The target is 30S ribosomal protein S9 from the Parcubacteria group.

Target sequence: MPRAKAKTPKKKKVEEKKEPLAPARYIEAVGRRKTAVARVRLYPGSAGVSVNERTIETYFPWLTLQETALAPLKRAAQDAKYKITAKISGGGIRAQAEALRLGISRALVKERAELRPVLKKLDFLK

Starting binder sequence: QNELDRKLEDVYEKYFHYFDKKTTEVQEILYHIVKKGRFSKKDIRRLKKLKKKMPKEIQEMIEEVIKVLKEFQ

Folding the sequences together gives this model.
């Protein structure tokens, strides 16, 4: 049900927020590398990447780490916009970037099953 | 520059588990130094000022970062 121009703030029952009318939909997946674990949420139609509540550039200052983590988006899903939020723990910083790569890849496959062969060939599902 | 970058990465690897919302500005300073490949005395002054507000482990990290930066002045 679209919300017309009713300007009065209103209370919602489920997952209520003061921002959008409905909670943003996301696809959740987990990637692992060594002891690193990345819990990834993929939001189609939005943009931006955060890791542990920081921008990816702040969390992974080295460009090679940023490129490792975001390779699935750049190599397999440039045709669409995706927002990524991730909570990552464990392992070293490089293992965390690889765990994030796997988590993003798995979320992409859940959203778009046709990406599985491409991501598998690139070794981003390992 | 590659040596500065490597030494900063070694310090970052040692301490990154302690980062949270309070440490964002420190992380941003490091990001910009790494991105530019250079730094100034202003960066060191900013780090010293921020150090006073940080938990013990991040204070130690900042001290190590400053030591590395001064090595390359």
């Amino acid at each position: 049900m679209p919300r017309a121009k009713a300007k009065t703030p209103k209370k919602k029952k489920v997952e209520e927020k003061k921002e959008p009318l409905a909670p943003a939909r996301y696809i959740e997946a987990v990637g692992r590398r060594k002891t690193a674990v990345a819990r990834v949420r993929l939001y189609p139609g939005s943009a931006g990447v955060s890791v542990n509540e920081r921008t990816i550039e702040t969390y992974f200052p080295w460009l090679t780490l940023q490129e490792t983590a975001l390779a699935p988006l750049k190599r397999a899903a440039q045709d669409a916009k995706y927002k990524i939020t991730a909570k990552i723990s464990g392992g070293g910083i490089r293992a965390q970037a690889e765990a994030l790569r796997l988590g993003i890849s798995r979320a992409l496959v859940k959203e778009r099953a046709e990406l599985r062969p491409v991501l598998k060939k690139l070794d981003f599902l390992k | 520059q590659n040596e500065l970058d490597r030494k900063l990465e070694d310090v970052y690897e040692k301490y990154f588990h302690y980062f949270d919302k309070k440490t964002t500005e420190v992380q941003e300073i490091l990001y910009h130094i790494v991105k530019k490949g250079r730094f100034s005395k202003k960066d060191i002054r900013r780090l010293k000022k921020l150090k006073k507000k940080m938990p013990k482990e991040i204070q130690e990290m900042i001290e190590e970062v400053i030591k590395v930066l001064k090595e390359f002045q």

All structures and binding effects described here are inferred by computation rather than observed.

The starting binder has no reliable placement on the target, so its residues have no established contacts. After changing phenylalanine 16 to tyrosine in its first helix, how well is it predicted to bind? Probably about as well as before. The added hydroxyl leaves the placement unresolved, and the starting sequence remains the best design so far.

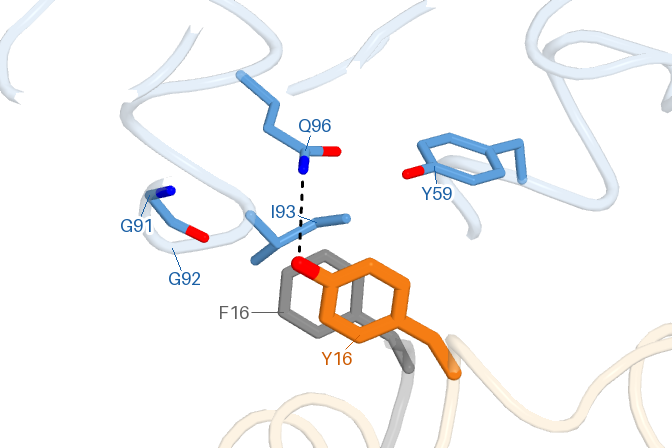
Phenylalanine 16 to tyrosine near the target's Tyr59, Ile93 and Gln96, with the old side chain gray, the new one orange and target residues blue. These views use one predicted model apiece and draw its polar contacts as dashes; only those that persist from model to model count as bonds in the text.

Is a variant changing glutamate 13 to leucine, also in the first helix, a weaker or stronger partner in the model? Weaker, it appears. No dependable contacts emerge, but this position may prefer a polar side chain to a hydrocarbon.

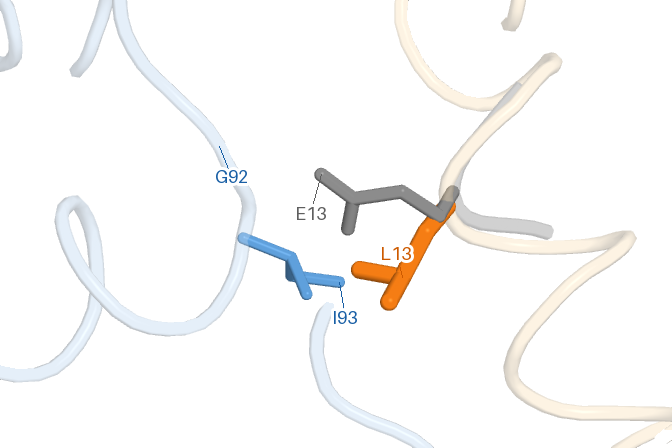
Glutamate 13 to leucine, with the target's Gly92 and Ile93.

Were the binder's second helix to carry lysine 21 to alanine, how would it be expected to fare? Likely on par with the best design so far. Ala21 only grazes the target's Arg54, suggesting that the lysine's length and charge matter little at this stage. The substitution is not kept.

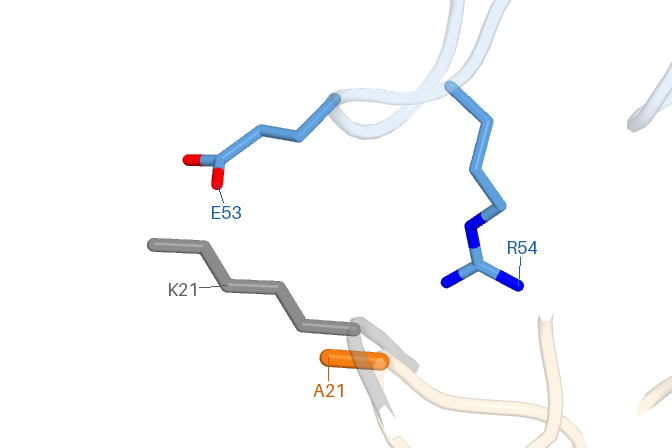
Lysine 21 to alanine, with the target's Glu53 and Arg54.

Is glutamate 9 to glycine, in the first helix, predicted to harm binding? Yes, it is likely harmful. The binder still has no settled position. Glycine offers no side chain for packing and tends to loosen helices, either of which could explain the loss.

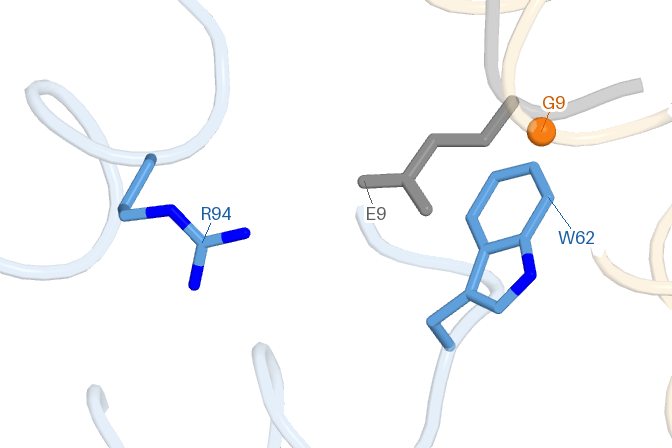
Glutamate 9 to glycine, with the target's Trp62 and Arg94.

If we changed histidine 17 to glutamine, near the end of that helix, would you expect a stronger or weaker binder? Neither; it is predicted to be comparable. Trading the ring for a flexible amide brings no identifiable contact, and histidine stays.

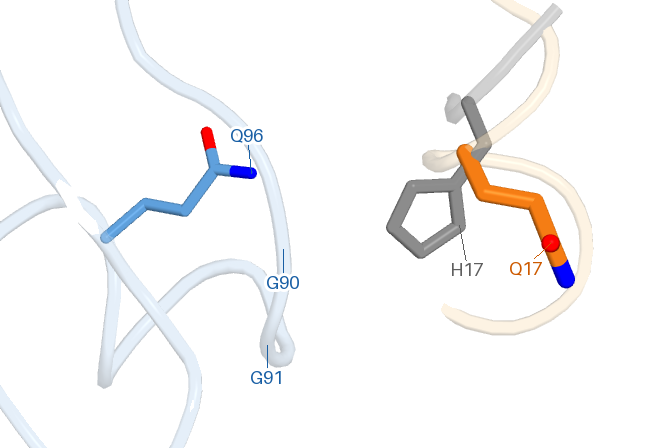
Histidine 17 to glutamine, with the target's Gly90, Gly91 and Gln96.

After changing phenylalanine 19 to tyrosine, in the loop following the first helix, how well should the binder bind? Probably less well than before, the model says. Its placement remains uncertain, so contacts cannot explain the decline.

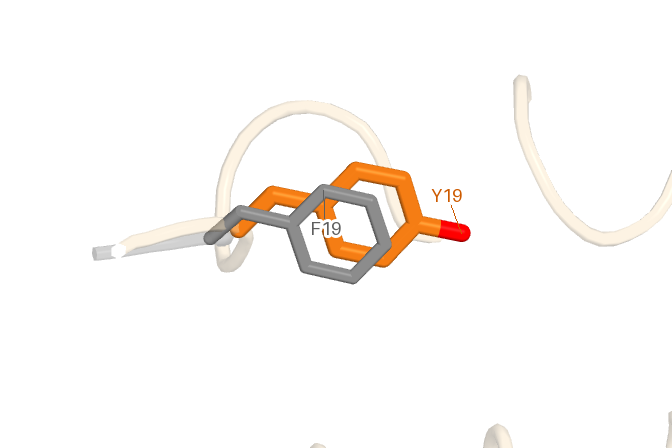
Phenylalanine 19 to tyrosine, with no target residue close enough to be drawn.

Does leucine 8 to tyrosine, in the first helix, make a weaker or stronger predicted partner? Weaker, it appears. There is no trustworthy interface to inspect, though a bulky ring may fit poorly in the space leucine occupies.

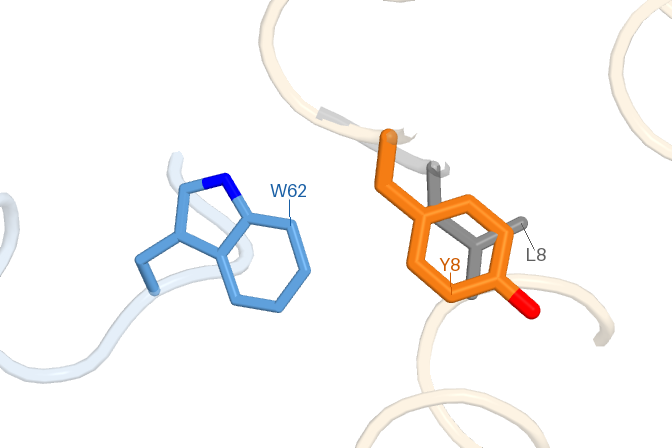
Leucine 8 to tyrosine, with the target's Trp62.

Were the binder to carry aspartate 5 to leucine, near the start of that helix, how would it be expected to compare? Likely level with the best design so far. Leu5 brushes the target's Trp62, perhaps too lightly for its hydrophobic surface to help. Aspartate is retained.

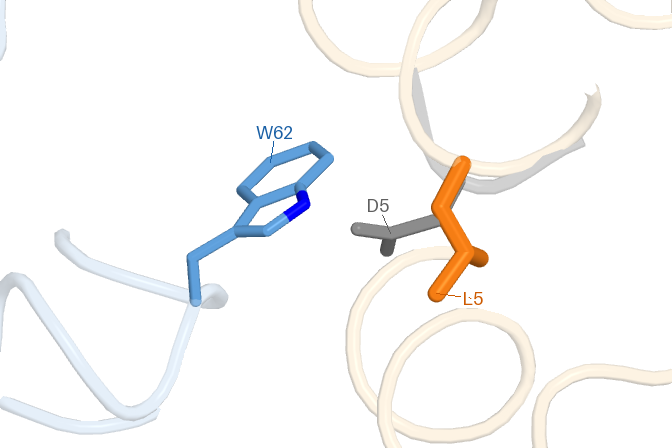
Aspartate 5 to leucine, with the target's Trp62.

Is leucine 8 to valine likely to hurt binding? Yes, the prediction is that it does, and again no clear placement emerges. Since both a larger and a smaller side chain do worse, leucine's shape and its comfort in a helix may be what this position needs.

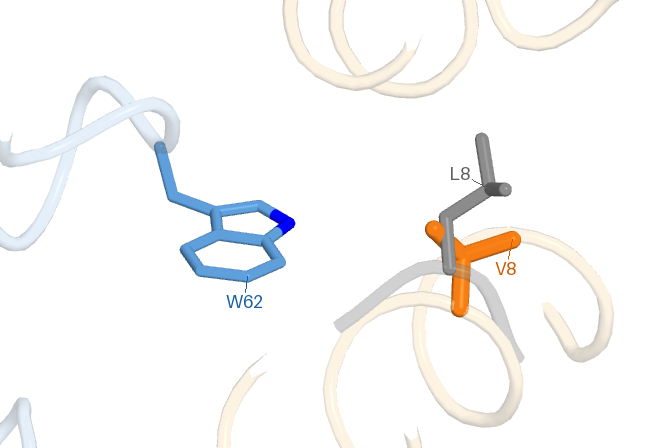
Leucine 8 to valine, with the target's Trp62.

If we changed aspartate 5 to glutamine, would you call the result stronger or weaker? Weaker, by prediction. No reliable contacts show why. Lost charge alone seems an insufficient reason, because the equally uncharged leucine is tolerated.

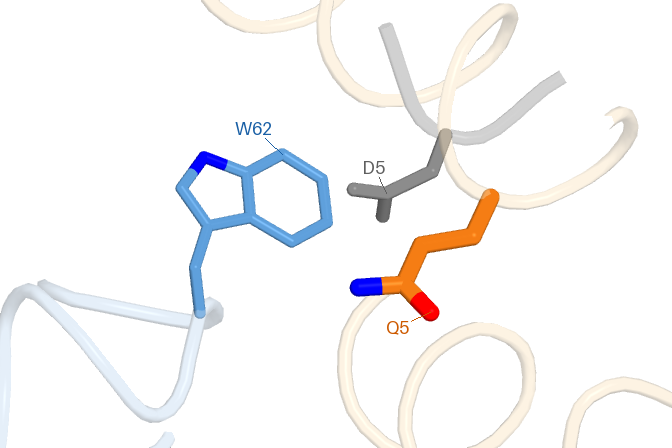
Aspartate 5 to glutamine, with the target's Trp62.

After combining glutamate 9 to aspartate in the first helix with threonine 24 to isoleucine in the second, how well is the binder predicted to bind? Probably less well than before. Neither new residue has a defined partner. Aspartate is shorter and less suited to helices than glutamate, but either substitution could be responsible.

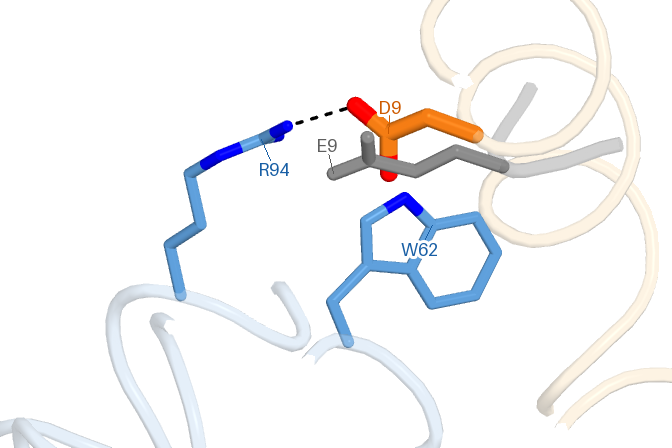
Glutamate 9 to aspartate, with the target's Trp62 and Arg94.

Is a variant pairing threonine 23 to tryptophan with tyrosine 31 to lysine, both in the second helix, a weaker or stronger partner as modelled? Weaker, it appears. One substitution adds a large ring and the other trades a ring for a charge. Their effects cannot be separated, and the binder's position is still unclear.

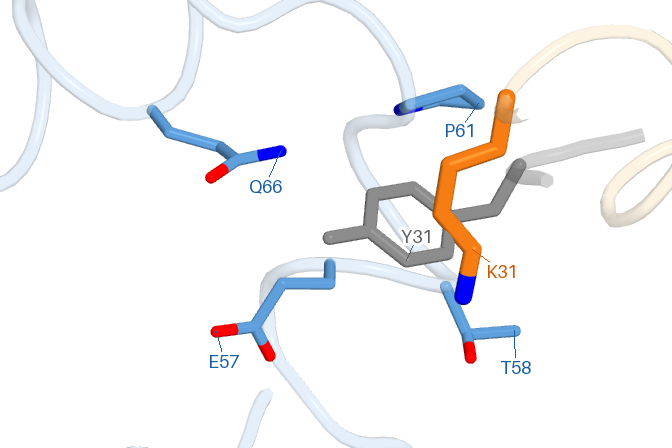
Tyrosine 31 to lysine, with the target's Glu57, Thr58, Pro61 and Gln66.

Were the loop to carry phenylalanine 19 to glutamate, how would the binder be expected to fare? Likely worse than the best design so far. No target contact accounts for this. Both replacements tried here are more polar than phenylalanine, so its ring may support the binder's own fold.

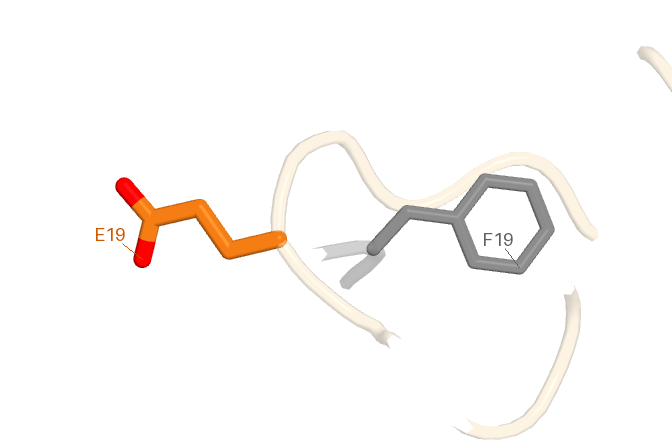
Phenylalanine 19 to glutamate, with no target residue near enough to show.

Is histidine 17 to asparagine predicted to harm binding? No, it is likely beneficial, and this variant becomes the best design so far. Asn17 lightly touches Gly91 in a target loop. Glutamine offers the same amide without a gain, so asparagine's shorter reach may suit the backbone that glycine leaves exposed.

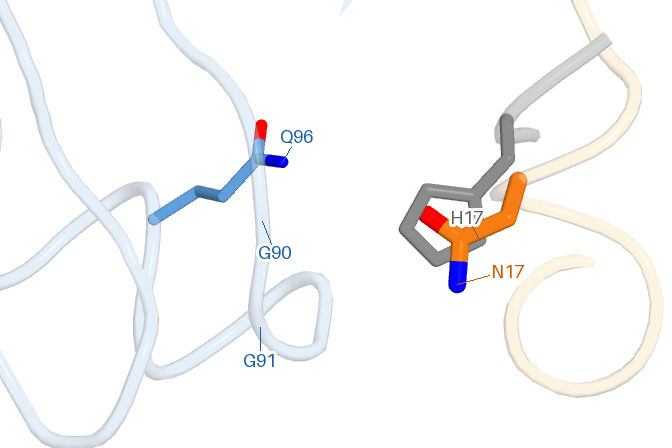
Histidine 17 to asparagine, with the target's Gly90, Gly91 and Gln96.

In this new background, the binder's Phe16 rests against the target's Tyr59, Ile93 and Gln96. If we changed phenylalanine 16 to isoleucine, would you expect a stronger or weaker binder? Much stronger, according to the prediction, and the substitution is carried forward along with Asn17.

Ile16 keeps the contacts with Tyr59 and Ile93 but loses Gln96. Meanwhile the binder's Glu13 gains packing against the target's Gly92, and Asn17 forms hydrogen bonds to the backbone of Gly90 and Gly91. A compact hydrophobic side chain plausibly lets the helix settle closer to this loop than an aromatic ring does, which would also fit the lack of gain from tyrosine.

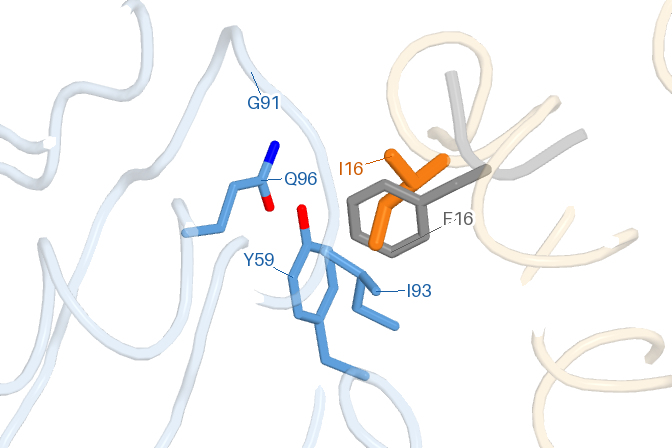
Phenylalanine 16 to isoleucine, with the target's Tyr59, Gly91, Ile93 and Gln96.

The binder's Asp5 now lies against the target's Trp62. After changing aspartate 5 to glutamine in this setting, how well is it predicted to bind? Probably far less well than before. The variant no longer has a reliable placement, so Asp5 stays. Glutamine is unfavorable in both backgrounds while leucine was tolerated in the earlier one, a pattern the contacts do not explain.

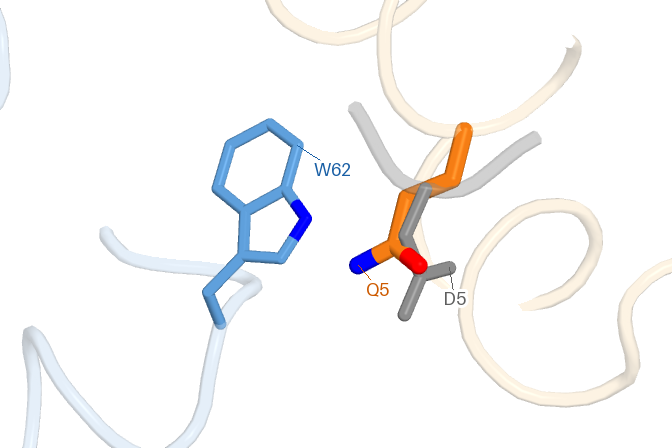
Aspartate 5 to glutamine in the binder carrying Ile16 and Asn17, with the target's Trp62.

The binder's Glu9 packs against the target's Trp62, and its Glu13 against Gly92 and Ile93. Is a variant combining glutamate 9 to leucine with glutamate 13 to aspartate a weaker or stronger predicted partner? Stronger, it appears, and both substitutions are kept.

Leu9 touches Ile93 as well as Trp62. Asp13 gives up Gly92 but stays against Ile93 and forms a hydrogen bond to its backbone. Elsewhere, the binder's Ile16 reaches the target's Gln96, and Thr24 meets Arg54. Leucine plausibly covers the hydrophobic surface at position 9 better than glycine or an acidic residue can, while aspartate at 13 accepts a hydrogen bond that a leucine side chain could not. Since the substitutions arrive together, neither can take the credit alone.

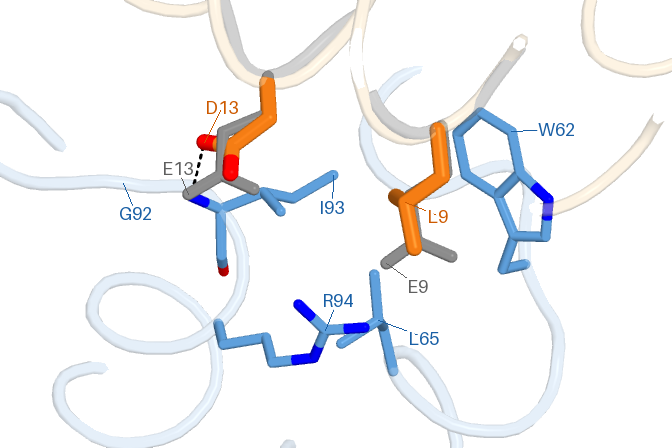
Glutamate 9 to leucine and glutamate 13 to aspartate, with the target's Trp62, Leu65, Gly92, Ile93 and Arg94.

This variant is the best overall. It carries Leu9, Asp13, Ile16 and Asn17, has a confidently modelled interface, and is predicted to bind far better than the starting design.

Final binder sequence: QNELDRKLLDVYDKYINYFDKKTTEVQEILYHIVKKGRFSKKDIRRLKKLKKKMPKEIQEMIEEVIKVLKEFQ

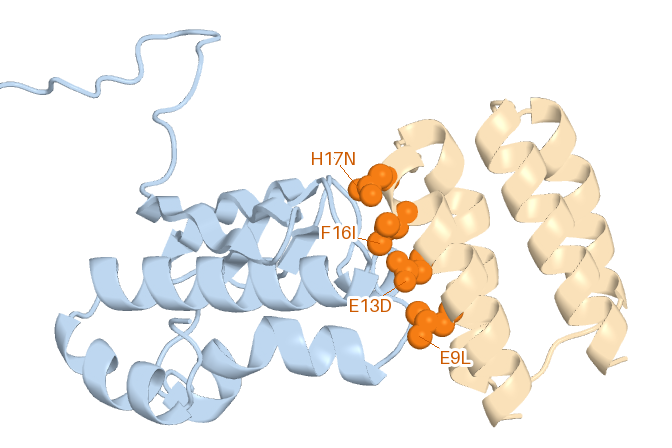
The final complex, with the target pale blue, the binder pale orange and the side chains that differ from the start as orange spheres.

The predictions favor a binder whose first helix covers the target's Tyr59, Pro61, Trp62 and Ile93 with hydrophobic side chains. Leucine at 9 and the compact isoleucine at 16 supply these, along with the unchanged Tyr12, which also hydrogen bonds to the backbone of the target's Thr58 and Tyr59. Beside them, short polar residues are favored: aspartate at 13 for the backbone of Ile93, and asparagine at 17 for the backbone of Gly90 and Gly91 and for Gln96.

The binder's loop and second helix complete the modelled interface, though these residues are inherited rather than shown to be optimal. The backbone of Asp20 and the polar Gln27 hydrogen bond to the target's Arg54, with Thr24 packed against it, and Lys21 forms a salt bridge with Glu53. The binder's Tyr31 covers the target's Glu57 and Pro61, while Val34 covers Pro61 and Trp62.

The predictions argue against glutamine at binder position 5, glycine at 9, leucine at 13 and an aromatic ring at 16. They also favor leaving Leu8 and Phe19 alone, although the evidence for those two comes only from variants with uncertain placement on the target.